# Side-chain changes in an antibody Fv against an EthD domain-containing protein

The target is an EthD domain-containing protein from Diaporthales, or possibly one domain of it: MSTTPQLLVTILYPSVEGATFDLEYYNNKHLPLVAEKWGKHGLTSYYVADLRGAPGPYSIQSTIIWEGSIETFQRAATEDGAEVHADVANFSSEKPIALVGPVVKSQI

The starting Fv: VH: QVQLVQSGAEVKKPGSSVKVSCKASGYTFTTYWMHWVRQAPGQGLEWMGIIKPGSGITYYNQRFKGRVTITADESTSTAYMELSSLRSEDTAVYYCARDTEGKWGIGYWGQGTLVTVSS VL: DIVMTQTPLSLSVTPGQPASISCRSSQSYTGIFSFGFLHWYLQKPGQSPQLLIYKTSDRFSGVPDRFSGSGSGTDFTLKISRVEAEDVGVYYCMQDLSDTYTFGQGTKLEIK

Predicted structure:
């Protein structure tokens, strides 16, 4: 019996002094680009949280639900990552980090 | 024209400290981040840390944590790097270097300062 | 810690021929993965390093268009379409991860 692996891919943008983030561009331009490029690799859905209203190390969080193995995420990042990565400068002064992990439990 | 002029070569004994200066001109000193990078003889480049002049925000390579202090003096447009508890493996050319924009890579480099640590 | 691995470590090129240098990040795609930019530097003999390519593919001011950069994720490439005598030196990649910056070990380019 085989199952399709799933990942959570959480993208975090740092909240440092002088950092800027254009949420309208992110939601209306960047995320559609990401979905266009990475949908075929395993991206299914995502959620964006605005953390700028509270103190903390991050300003914007996006959690992507990914249907696939870590290899499929790696393929997305290496084969279709260039345009996605280059677009970051259009909305964020800071480079993001990703927290990438296999799903070990889910509940509908 | 962006220029970064560093202090002259130094010879130090093990256990002492060195403070290298980097005088900036040709741009607004507080607008850009300043890196420090070193290169041991015959070796590659090693990033040491970064400062935003004005705010004083710094980040350091963890390999140097506790031994390196990076500072900036706005009134003289001069950045400083101090390395303490010197060892022979700290013999290197030390570079200051200005970022390109918004920490998107290192753009302009100083001439380098040779620090020799010997008994 | 992240290690940037360059290949080859040295190369000898006939003038006018192309050259290609690879740079690979040791980052794992599991856990914390940083979407950093990759930059390329040339250190000519007896000189300070100079920026060639930044943000993976953008040529810095004054850099000839025979230099190009590409890549994403963990795999990056610098290409020189036609090597000239003035291109001799050591090439370094550097991954820029906001508050952490890591150089590759260098690739020496010589003219044969």

The site includes helical residues (I70, F73, Q74, A77, T78, G81, A82, H85, A86, V88, A89), strand residues (A98, V100) and loop residues (V16 to G18, S92 to P96). Much of the helical and strand surface is nonpolar, while the loops carry charges at E17, E94 and K95.

Binder residues are marked VH or VL and numbered sequentially along each chain; unmarked residues belong to the target. Every structure and binding outcome here is computed rather than measured. Each variant is made from and compared with the reference, the best design so far.

## VL F to Y at position 37

Changing F to Y at VL position 37 is disfavored by the calculation. Tyrosine adds a polar hydroxyl to the ring, but neither this variant nor the start has a reliable modelled placement, so contacts cannot explain the difference.

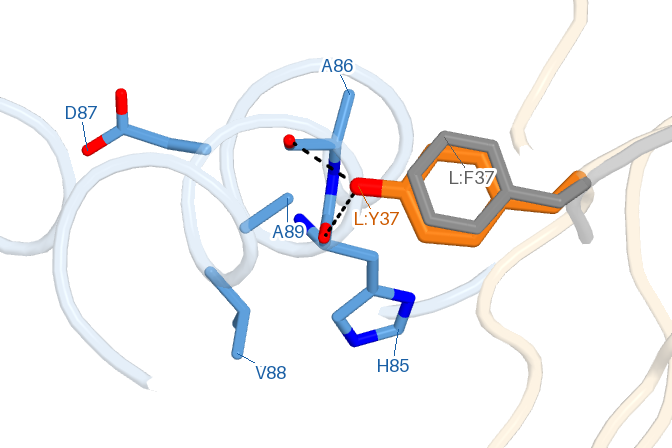
VL F to Y at position 37 near target H85 to A89, with the old binder laid onto the new pose (old side chain gray, new orange, target blue). Only one of the repeated predictions is pictured each time, with dashes for its possible hydrogen bonds; the text follows the consensus of the predictions, so the two can differ.

## VH W to Y at position 104

With W to Y at VH position 104, the Fv is expected to be a weaker binder. This CDR-H3 side chain stays aromatic but shrinks. Ring area may matter, although both poses are too uncertain to show it.

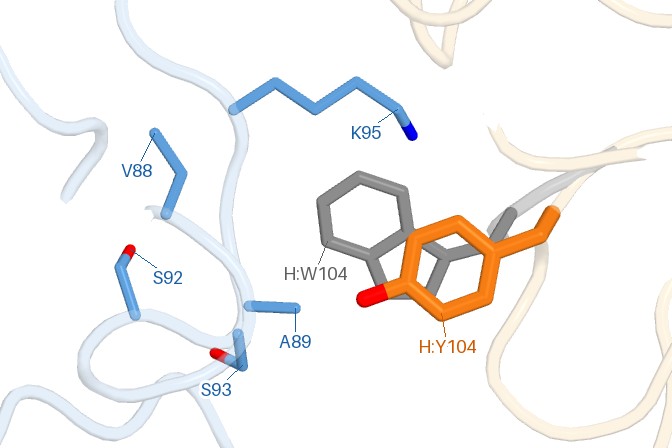
VH W to Y at position 104, with target V88, A89, S92, S93 and K95.

## VH Y to L at position 59 and VL F to R at position 37

The calculation disfavors Y to L at VH position 59 combined with F to R at VL position 37. CDR-H2 and CDR-L1 each lose a ring, and the latter gains a charge. The pose remains unsettled and the effects cannot be separated. The start is still the reference.

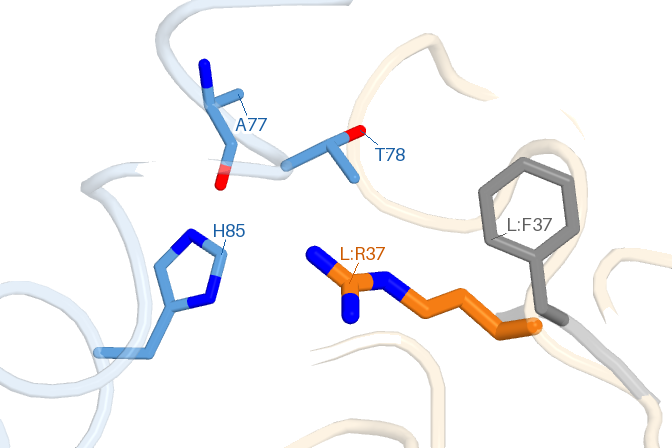
VL F to R at position 37 near target A77, T78 and H85, with the old binder laid onto the new pose.

## VH K to R at position 103 and VL T to L at position 30

Together, K to R at VH position 103 and T to L at VL position 30 are expected to give a stronger binder. A defined pose now appears. VH R103, in CDR-H3, forms a backbone-to-backbone hydrogen bond with S93, despite lying near the similarly charged K95. VL L30, in CDR-L1, makes no consistent target contact.

Lysine could form the same backbone bond, so this contact does not explain the gain, and neither change can take sole credit. Both carry forward into the new reference.

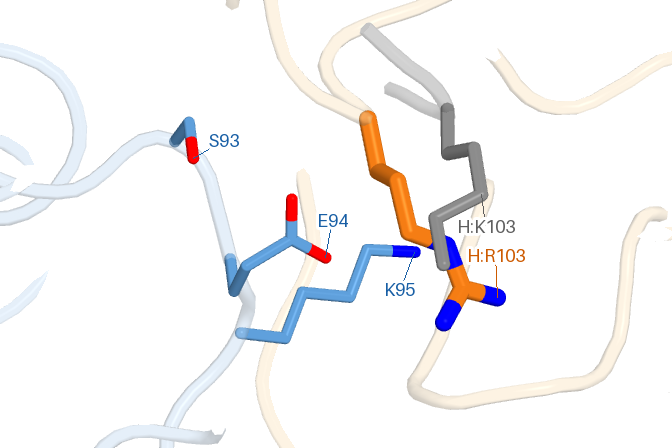
VH K to R at position 103, with target S93, E94 and K95.

## VL S to G at position 34

S to G at VL position 34 is strongly disfavored. VL S34 only grazes H85, yet without its side chain the Fv has no dependable placement. Glycine may loosen CDR-L1 between VL F33 and VL F35, both of which rest against the target.

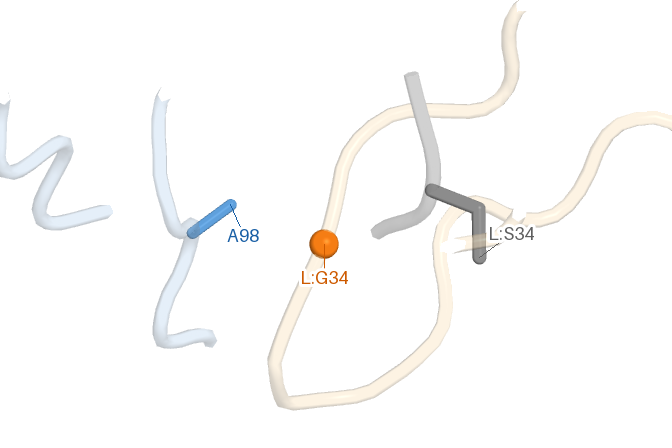
VL S to G at position 34, with target A98.

## VH W to V at position 104 and VL F to W at position 33

A much weaker binder is expected from W to V at VH position 104 with F to W at VL position 33. In the reference, VH W104 lies against V88, A89 and K95 and hydrogen-bonds to the S92 backbone, while VL F33 covers V100.

The variant's pose is uncertain. Valine lacks the indole's broad face and hydrogen-bond donor, and a larger ring may fit poorly beside V100. Either could contribute, though the earlier tyrosine variant also suggests a preference for VH W104.

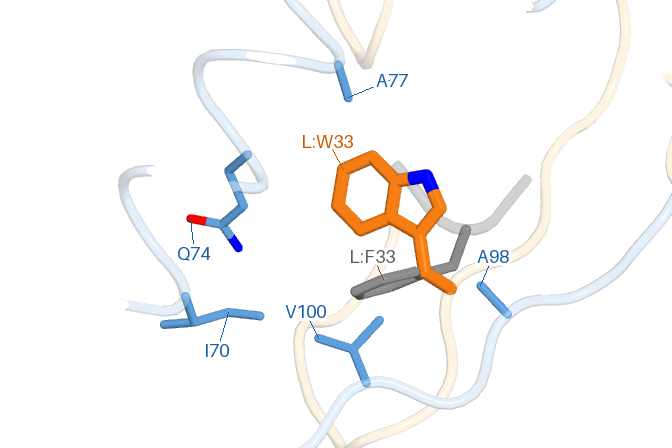
VL F to W at position 33, with target I70, Q74, A77, A98 and V100.

## VL I to L at position 32 and F to L at position 35

In VL, I to L at position 32 plus F to L at position 35 is heavily disfavored. VL I32 sits against F73 and Q74 in the reference, and VL F35 nestles among H85, V88 and P96. The variant cannot be placed reliably. Since both replacements are hydrophobic, shape probably matters at one or both positions.

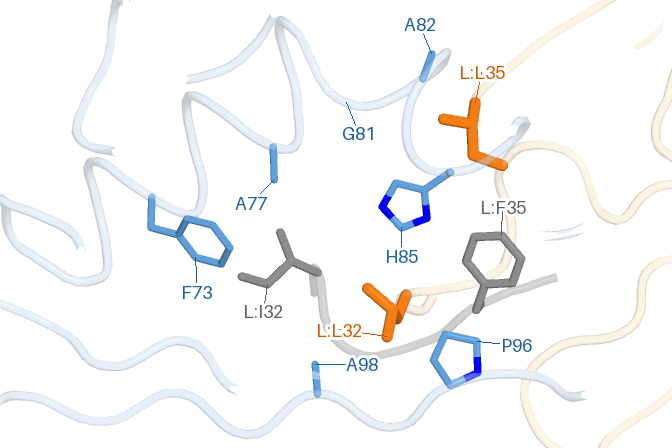
VL I to L at position 32 and F to L at position 35 near target F73, A77, H85 and P96, with the variant laid onto the earlier pose.

## VH W to F at position 33 and T to K at position 100

The VH variant with W to F at position 33 and T to K at position 100 is expected to be a far weaker binder. VH W33 only brushes E94 and VH T100 has no persistent target contact, so direct contacts hardly account for the loss of a defined pose. One or both may support the heavy-chain loops.

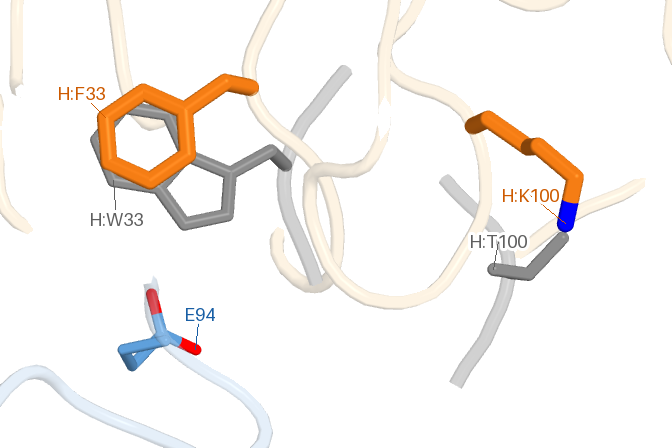
VH W to F at position 33 and T to K at position 100, with target E94.

## VL F to Y at position 35

F to Y at VL position 35 is disfavored. The original ring contacts H85, V88 and P96, and the pose becomes uncertain once it carries a hydroxyl. Burying a polar group among largely nonpolar neighbors is a plausible cost.

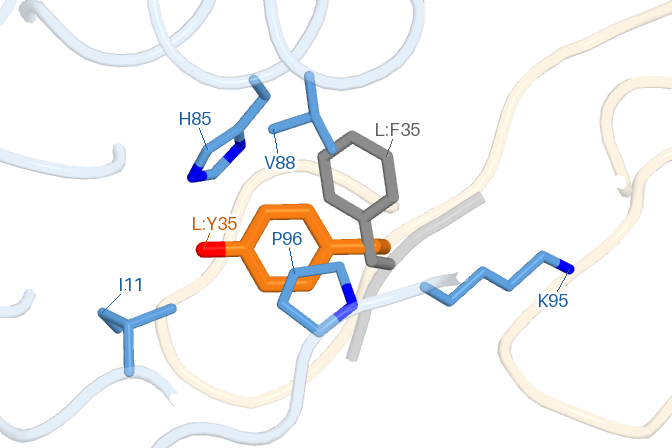
VL F to Y at position 35, with target I11, H85, V88, K95 and P96.

## VL K to W at position 55

The calculation strongly disfavors K to W at VL position 55. In the reference this CDR-L2 lysine leans on A89; the variant has no trustworthy pose. A rigid indole may be too bulky for a space that accepts a slender, flexible chain.

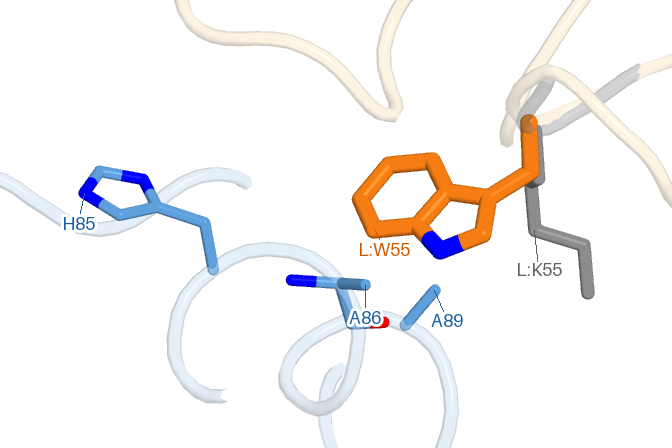
VL K to W at position 55 near target H85, A86 and A89, with the variant laid onto the earlier pose.

## VL Y to L at position 29

Y to L at VL position 29 is favored and becomes part of the reference. The tyrosine rests against H85, whereas leucine scarcely reaches it. Elsewhere, the backbone of VL D96 gains a hydrogen bond to K95. The smaller side chain may let the light chain settle differently, trading local packing for a CDR-L3 contact.

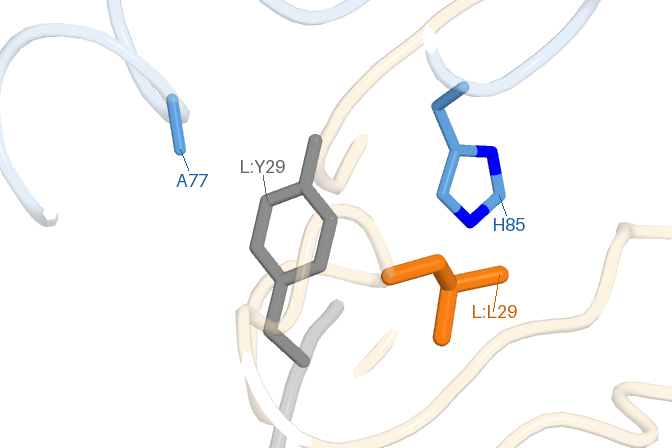
VL Y to L at position 29, with target A77 and H85.

## VL F to M at position 37

With F to M at VL position 37, a much weaker binder is expected. Phenylalanine spans H85, A86 and A89, but methionine keeps only A86. Packing also disappears between VH T31 and G18, VH K52 and V16, and VH R103 and K95. Given the tyrosine result as well, a flat, nonpolar ring here seems to help seat the whole Fv.

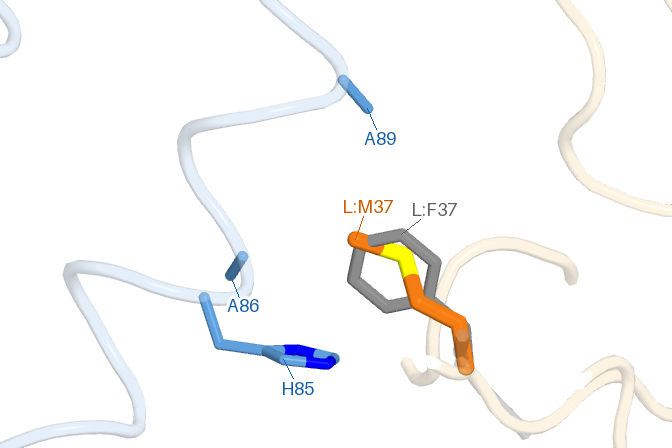
VL F to M at position 37, with target H85, A86 and A89.

## VL G to N at position 31

With G to N at VL position 31, the Fv is expected to be a much stronger binder, and the change is kept. Neither residue holds a contact with the target, although VH R103 gains packing against E94. Replacing glycine may restrain CDR-L1 in a useful shape, but the contacts alone do not explain so large a gain.

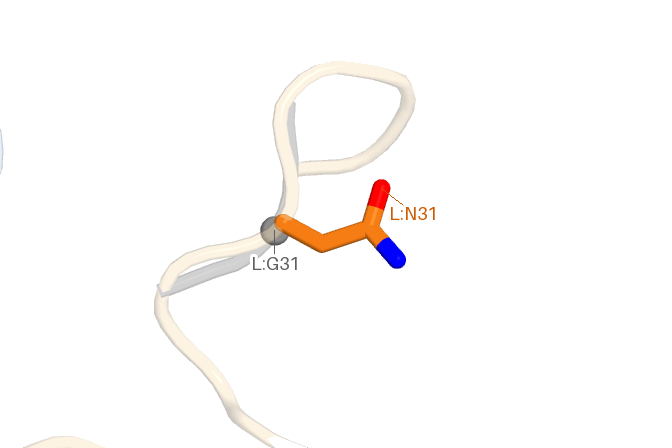
VL G to N at position 31, with no target residue close enough to be drawn.

## VL D to E at position 96

D to E at VL position 96 is sharply disfavored. VL D96 bonds to K95 through its backbone, and the variant loses a clear placement despite keeping the charge. The extra methylene may disturb the CDR-L3 geometry that presents this backbone.

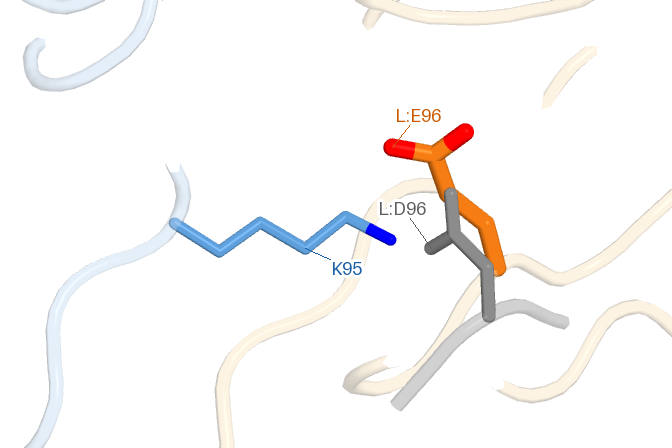
VL D to E at position 96, with target K95.

## VH R to Y at position 103

R to Y at VH position 103 is expected to yield a far weaker binder. Arginine lies along E94 and K95 and shares a backbone hydrogen bond with S93. Tyrosine instead rests on S93 and bonds to the G18 backbone.

VH W33 gains a hydrogen bond to E94, but packing is lost between VH T31 and E17, VH K52 and V16, and VH W104 and S93. These losses apparently outweigh the new bonds and any relief of repulsion from K95.

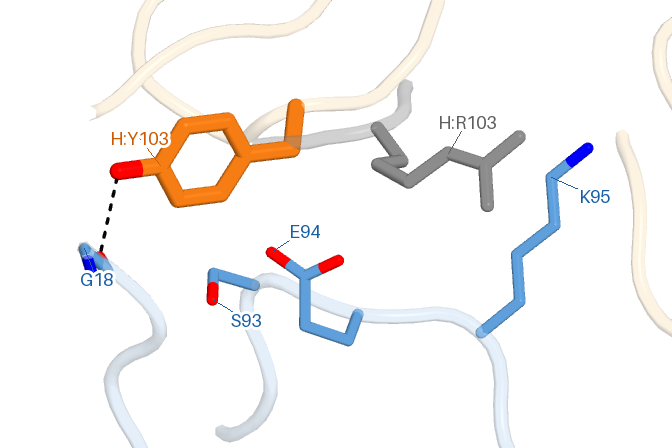
VH R to Y at position 103, with target G18, S93, E94 and K95.

## The final design and what the predictions favor

The best design, strongly favored over the start, carries VH R103, VL L29, VL L30 and VL N31: VH: QVQLVQSGAEVKKPGSSVKVSCKASGYTFTTYWMHWVRQAPGQGLEWMGIIKPGSGITYYNQRFKGRVTITADESTSTAYMELSSLRSEDTAVYYCARDTEGRWGIGYWGQGTLVTVSS VL: DIVMTQTPLSLSVTPGQPASISCRSSQSLLNIFSFGFLHWYLQKPGQSPQLLIYKTSDRFSGVPDRFSGSGSGTDFTLKISRVEAEDVGVYYCMQDLSDTYTFGQGTKLEIK

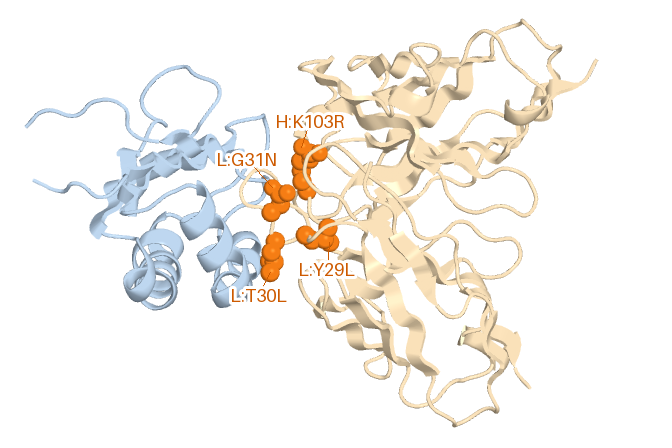
The final complex, with the target pale blue, the binder pale orange and side chains that differ from the start as orange spheres.

The predictions favor a hydrophobic CDR-L1 across the helical surface. Plain phenyl rings suit VL F35, among H85, V88 and P96, and VL F37, over H85, A86 and A89. VL I32 and VL F33 extend this patch to F73, Q74 and V100, and VL L30 reaches A82 and H85 in the final model, though these three are never changed alone. Leucine is preferred to tyrosine at VL position 29, and asparagine and serine to glycine at VL positions 31 and 34, respectively.

At the S92 to P96 loop, the predictions favor the indole of VH W104, the long side chain of VH R103 and the short acid VL D96. The backbones of VL D96 and VL S98 join VL Y101 in hydrogen bonding to K95. VH T30, VH T31 and VH K52 engage V16 to G18, but their preferences are untested.

The calculations argue against hydroxyls on the rings flanking H85, a smaller side chain at VH position 104, and bulky aromatics at VH position 103 or VL position 55. They also caution against assuming that a change is harmless because it preserves charge or hydrophobicity, or because the residue hardly meets the target.